# Substitutions in a minibinder against SdpR

A leucine near the N terminus of the transcriptional repressor SdpR lay at the centre of the binding site, between helices 1 and 3 of an 88-residue minibinder. All structures and changes in binding described here came from computation, not measurement.

Target sequence: MQDFLVAIADPVRRGALSIIWDGGEHCVCELMAKLGVTQSRMSRHMKALKLAGIVVDRRDAQWVRYRRNTDLPDEYNAIIEAVLNAEQHDKRNVA

Starting binder: GEEDKKKLEKIVAFLEKQLKKLLEKLKKKGDKKDVKEAEYYFEKGMKTLKKLAKSGNIEKLAPAIADFILAAGTSFADLEKEVDEEDD

Each mutant was made from, and compared with, the best design so far, called the working design. Residues belong to the binder unless assigned to the target.

## Phe14Leu and Leu70Ile

Predicted binding after changing phenylalanine 14 to leucine and leucine 70 to isoleucine appeared unchanged, and neither substitution was kept. In helix 1, Leu14 still met target Glu75 and Tyr76 but lost target Phe4 and Ile79. In helix 3, Ile70 only grazed the target. The lost packing had no evident net cost.

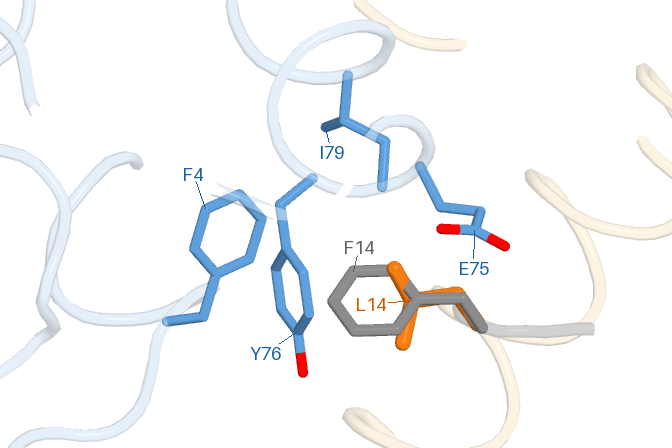
Phenylalanine 14 to leucine, with the old side chain gray, the new one orange, and target Phe4, Glu75, Tyr76 and Ile79 blue. Dashes in these pictures mark polar contacts in a single prediction; the text counts only contacts that most of the models share.

## Phe14Val and Lys17Arg

Given phenylalanine 14 to valine and lysine 17 to arginine, predicted binding rose, and both entered the working design. Val14 kept the same partners as leucine had, but Gln18 now packed against target Tyr76 and hydrogen-bonded to it. The smaller valine may have made room for this, although Arg17, which had no stable target contact, could have contributed.

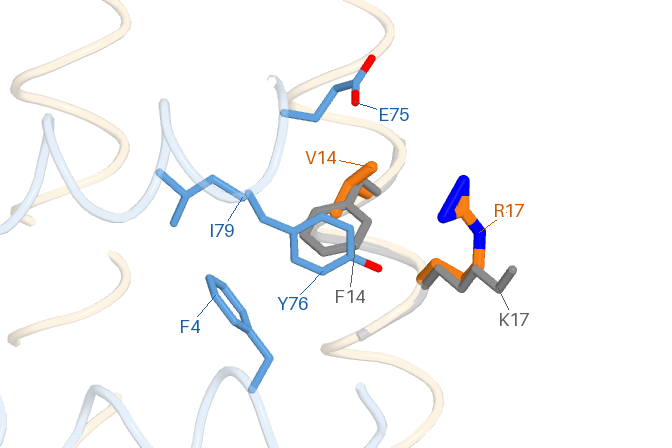
Phenylalanine 14 to valine and lysine 17 to arginine, with target Phe4, Glu75, Tyr76 and Ile79.

## Asp87Arg

Changing aspartate 87 to arginine produced no appreciable change in modelled binding and was not retained. Neither side chain engaged the target from this tail position, which probably explained the tolerance of a reversed charge.

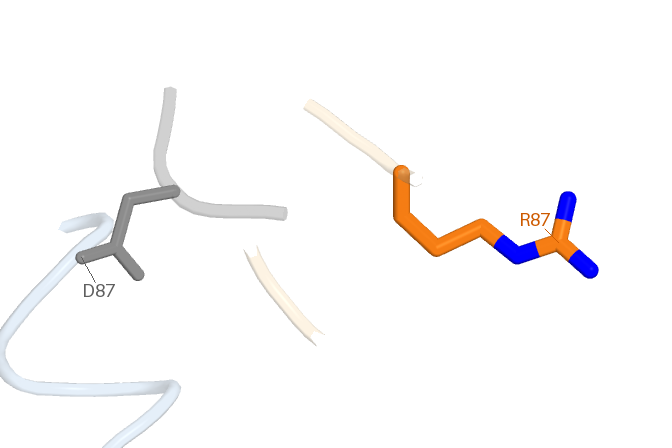
Aspartate 87 to arginine, with no target residue nearby.

## Glu86Ala and Asp87Asn

The mutant combining glutamate 86 to alanine and aspartate 87 to asparagine showed similar predicted binding and was set aside. Both charges were removed from outside the interface, while elsewhere Lys25 gained packing against target Asp3.

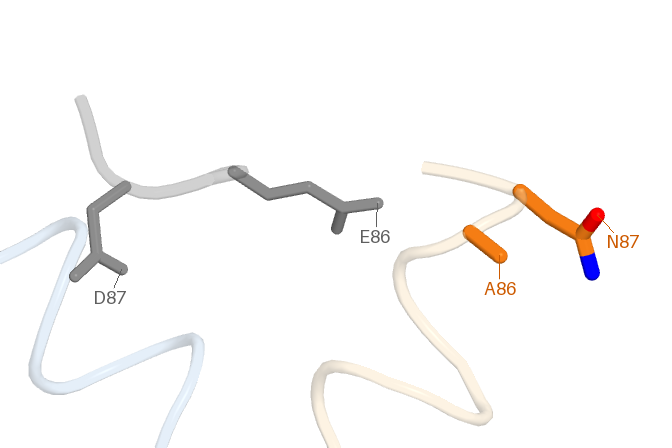
Glutamate 86 to alanine and aspartate 87 to asparagine, with no target residue nearby.

## Ala71Asp and Val83Leu

For alanine 71 to aspartate with valine 83 to leucine, the prediction was likely no change, and the working design stood. Neither the helix 3 position nor the tail position contacted the target consistently, before or after.

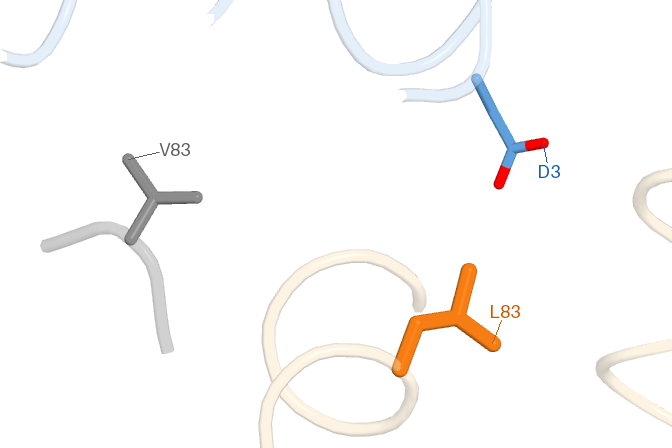
Valine 83 to leucine, with target Asp3.

## Gln18Glu

Binding after changing glutamine 18 to glutamate was predicted to improve, and Glu18 was adopted. Like glutamine, it lay against target Phe4, Leu5 and Tyr76 and hydrogen-bonded to the tyrosine. A carboxylate may have accepted that bond more strongly. Lys25 also gained packing against target Asp3, but had done so earlier without benefit.

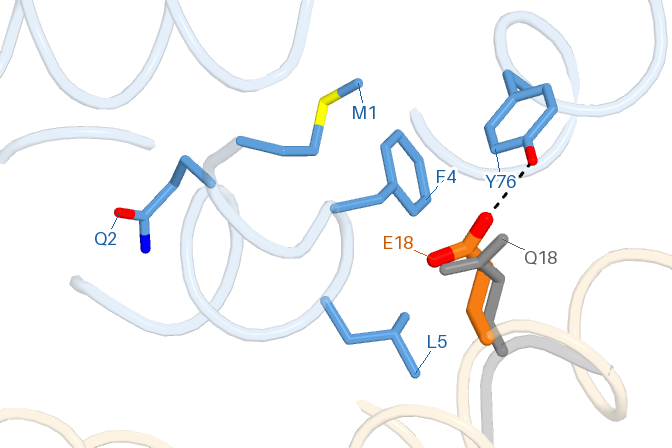
Glutamine 18 to glutamate, with target Phe4, Leu5 and Tyr76.

## Leu15Met, Leu70Phe and Glu86Arg

With leucine 15 to methionine, leucine 70 to phenylalanine and glutamate 86 to arginine, computed binding stayed level, and none was kept. Position 15 traded target Leu5 for Ile79, position 70 traded target Glu87 for Ala86, and Arg86 remained free. The hydrophobic replacements seemingly redistributed packing without strengthening it.

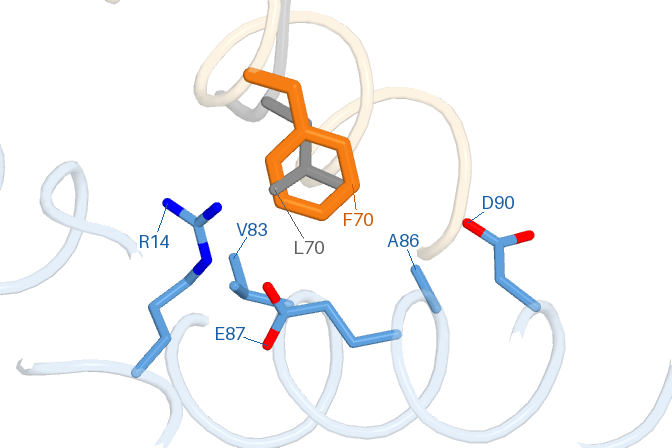
Leucine 70 to phenylalanine, with target Arg14, Val83 and Ala86.

## Val14Tyr

Changing valine 14 to tyrosine brought a large predicted decline, so valine stayed. Tyr14 left target Glu75 and Tyr76 for target Gln2 and Leu5, hydrogen-bonding to the glutamine's backbone. The binder shifted, and Glu18 lost its bond to target Tyr76. Since phenylalanine had fitted here in the starting design, the added hydroxyl may have mattered as well as bulk.

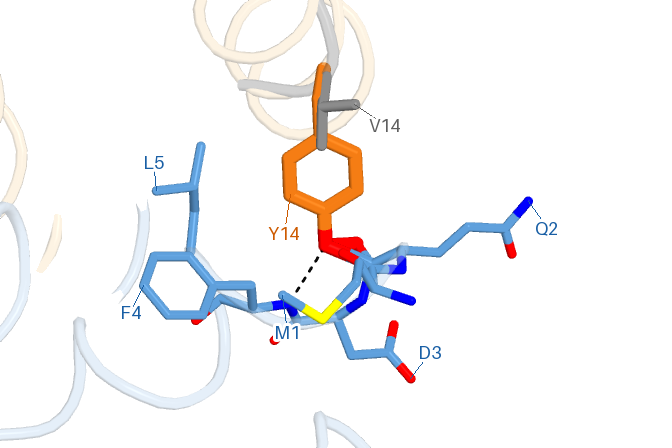
Valine 14 to tyrosine, with target Gln2, Phe4 and Leu5.

## Ile11Val, Ala66Val and Gly73Lys

The mutant carrying isoleucine 11 to valine, alanine 66 to valine and glycine 73 to lysine showed reduced predicted binding and was discarded. The shorter Val11 lost target Ala78, while Val66 added target Ala86 and Lys73 rested on target Ala9. Ile69 and Leu70 lost target Val83 and Arg14, respectively. Either thinner packing on helix 1 or crowding along helix 3 could have been responsible.

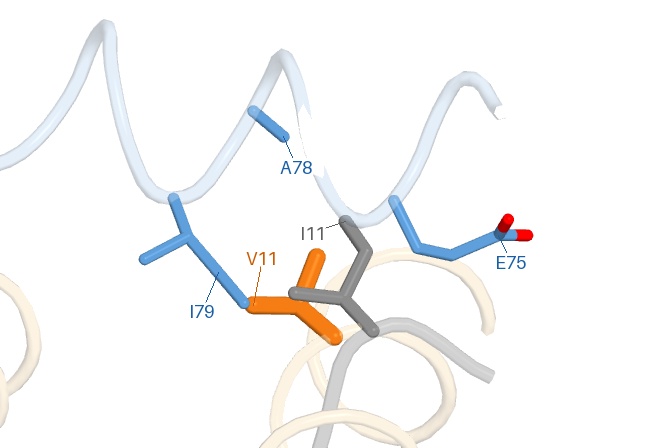
Isoleucine 11 to valine, with target Glu75, Ala78 and Ile79.

## Asp88Glu

For aspartate 88 to glutamate, the modelled result was essentially no change, and aspartate remained. The terminal residue kept its charge and stayed off the interface.

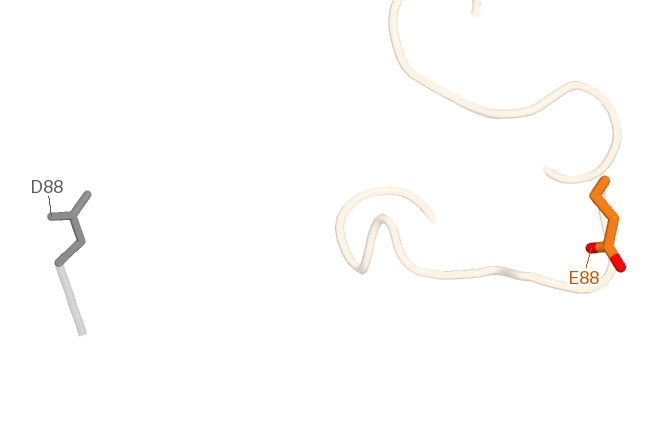
Aspartate 88 to glutamate, with no target residue nearby.

## Glu18Pro and Phe76Leu

Predicted binding after changing glutamate 18 to proline and phenylalanine 76 to leucine was greatly reduced, and both were rejected. The binder moved, and Pro18 met only target Val6, forfeiting the hydrogen bond to target Tyr76. Leu76 merely brushed target Ala9, whereas phenylalanine had covered target Leu5 and Ala9. Proline, lacking a backbone amide hydrogen, may also have distorted helix 1.

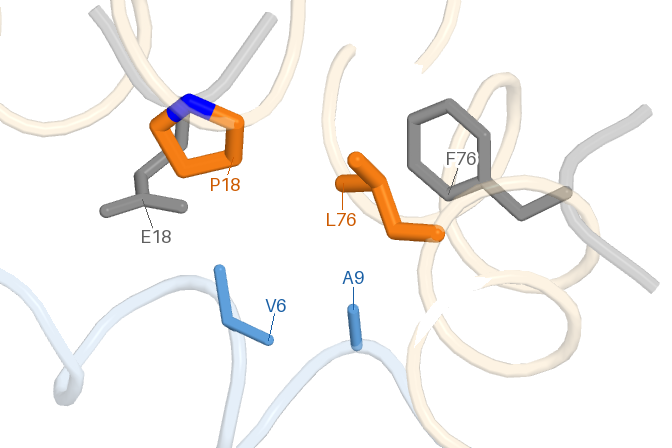
Glutamate 18 to proline and phenylalanine 76 to leucine, with target Val6 and Ala9.

## Val14Asn and Ile69Trp

Given valine 14 to asparagine and isoleucine 69 to tryptophan, computed binding dropped sharply, and neither was retained. Asn14 left target Glu75 and Tyr76 as the binder repositioned. Trp69 kept target Ile8 but exchanged target Val83 for Leu5 and Ala9, hydrogen-bonding to the leucine's backbone. Polarity at 14, bulk at 69, or both may have spoiled the fit.

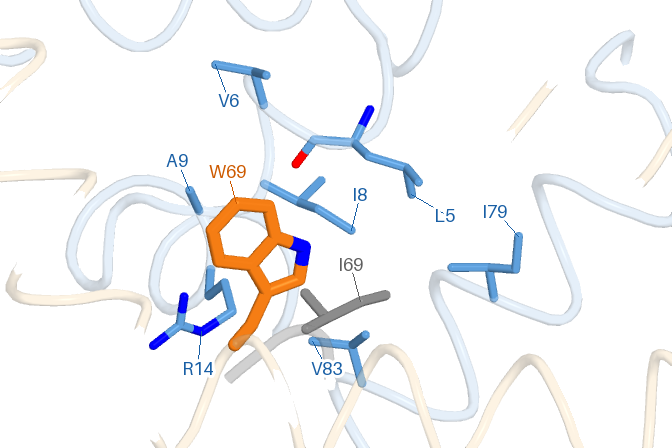
Isoleucine 69 to tryptophan, with target Leu5, Ile8, Ala9 and Val83.

## Glu18Ala, Ala66Pro and Gly73Met

Three substitutions were combined: glutamate 18 to alanine, alanine 66 to proline and glycine 73 to methionine. The outcome was a steep predicted decline, and the mutant was dropped. No reliable complex emerged, so new contacts could not be assigned. Alanine could not preserve the bond to target Tyr76, and proline may have disturbed helix 3 beside target Val83.

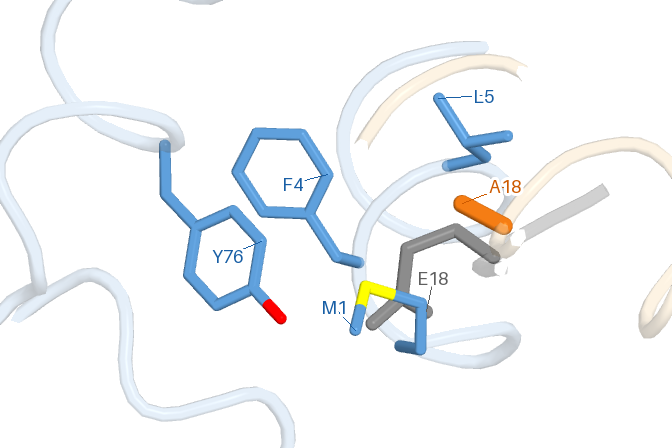
Glutamate 18 to alanine, with target Phe4, Leu5 and Tyr76.

## Glu80Gln

The glutamate 80 to glutamine mutant showed about the same predicted binding and was not kept. This loop residue still touched target Val6 but gave up its salt bridge to target Arg13. Relief of repulsion from target Asp10 may have offset that loss.

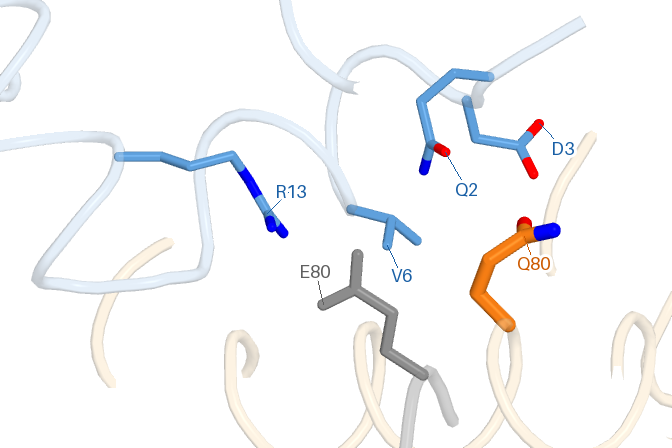
Glutamate 80 to glutamine, with target Val6 and Arg13.

## Pro63Ala and Ala66Lys

For proline 63 to alanine with alanine 66 to lysine, the prediction was better binding, and both joined the working design. Ala66 had touched only target Val83, whereas Lys66 also extended along target Ala86 and Glu87 and formed a salt bridge with target Asp90. The binder shifted, bringing Val14 and Leu15 onto target Ile79. Ala63 made little contact, but removing proline may have steadied helix 3, so the contributions could not be separated.

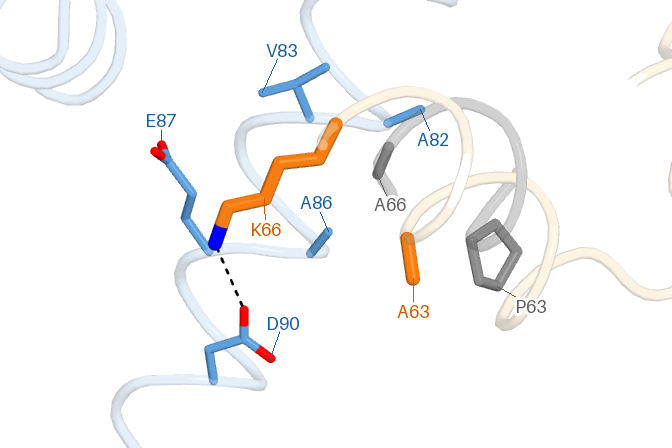
Proline 63 to alanine and alanine 66 to lysine, with target Val83, Ala86, Glu87 and Asp90.

## Leu22Arg

Modelled binding after changing leucine 22 to arginine was much weaker, and leucine stayed. From helix 1, Leu22 had covered target Asp3, Leu5 and Val6. Arg22 formed a salt bridge with the aspartate but lost target Leu5, and Lys25 no longer packed against target Asp3. The new charge pair apparently could not replace hydrophobic cover of the central leucine.

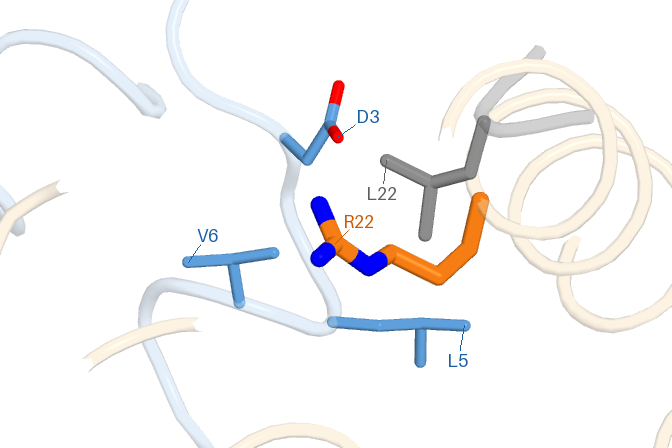
Leucine 22 to arginine, with target Asp3, Leu5 and Val6.

## Ile58Tyr, Ala62Ser and Lys81Glu

With isoleucine 58 to tyrosine, alanine 62 to serine and lysine 81 to glutamate, predicted binding rose, and all were carried forward. In helix 3, the larger Tyr58 newly reached target Ala82, which position 62 continued to touch. In the loop, Glu81 gained packing and a backbone hydrogen bond with target Gln2. Either extension of the interface could have supplied the gain.

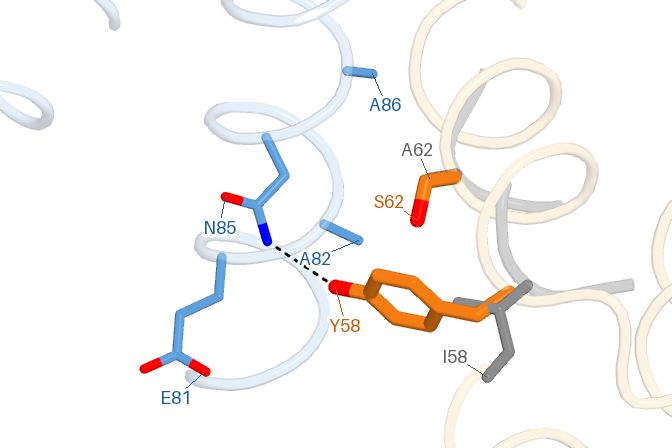
Isoleucine 58 to tyrosine and alanine 62 to serine, with target Glu81, Ala82, Asn85 and Ala86.

## Leu15Glu, Glu81Tyr and Asp84Ser

Changing leucine 15 to glutamate, glutamate 81 to tyrosine and aspartate 84 to serine led to a large decline in computed binding, and none was adopted. The mutant could not be placed reliably on the target. A charge facing hydrophobic target Ile79, the partner of Leu15, was a plausible cause, though replacing Glu81 beside target Gln2 may also have mattered.

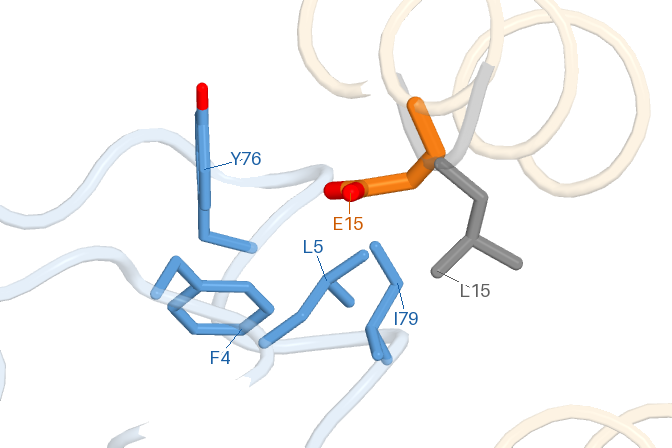
Leucine 15 to glutamate, overlaid on the working design's pose, with target Phe4, Leu5, Tyr76 and Ile79.

## Ala72Val

The alanine 72 to valine mutant showed essentially unchanged predicted binding and was not retained. From helix 3, valine packed against target Leu5, which alanine had only skimmed, but Lys66 lost target Val83. The two effects may have cancelled.

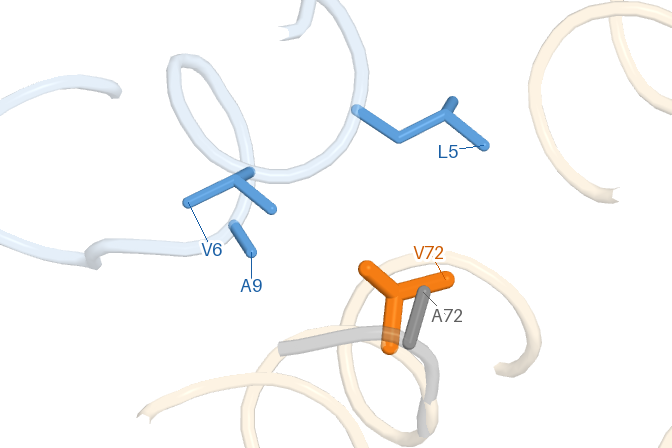
Alanine 72 to valine, with target Leu5, Val6 and Ala9.

## The final design and the preferences of SdpR

Best design overall: GEEDKKKLEKIVAVLERELKKLLEKLKKKGDKKDVKEAEYYFEKGMKTLKKLAKSGNYEKLSAAIKDFILAAGTSFADLEEEVDEEDD

This design carried Val14, Arg17, Glu18, Tyr58, Ser62, Ala63, Lys66 and Glu81. It was predicted to bind far better than the starting binder, with a confidently modelled interface.

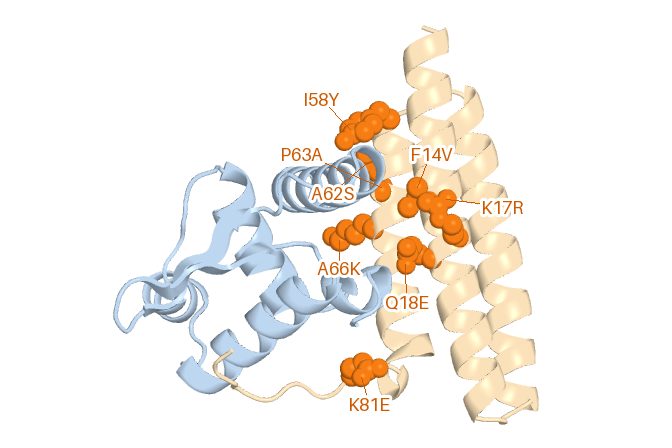
The final complex, with the target pale blue, the binder pale orange and the substituted side chains as orange spheres.

On helix 1, the predictions favored aliphatic side chains at 11, 14 and 15 around target Ile79, and leucine at 22 over target Leu5. They preferred glutamate at 18, hydrogen-bonded to target Tyr76, the only gain traced to a single substitution. On helix 3, they favored a combination of Ile69 against target Ile8 and Ala9, Lys66 reaching target Asp90, and Tyr58 on target Ala82, together with loop residue Glu81 at target Gln2. Charge at positions 86 and 87 mattered little.

The predictions argued most directly against tyrosine at 14 and arginine at 22. Combined substitutions also suggested avoiding asparagine at 14, an acid at 15, alanine at 18, tryptophan at 69, smaller residues at 11 and 76, and proline within either contacting helix.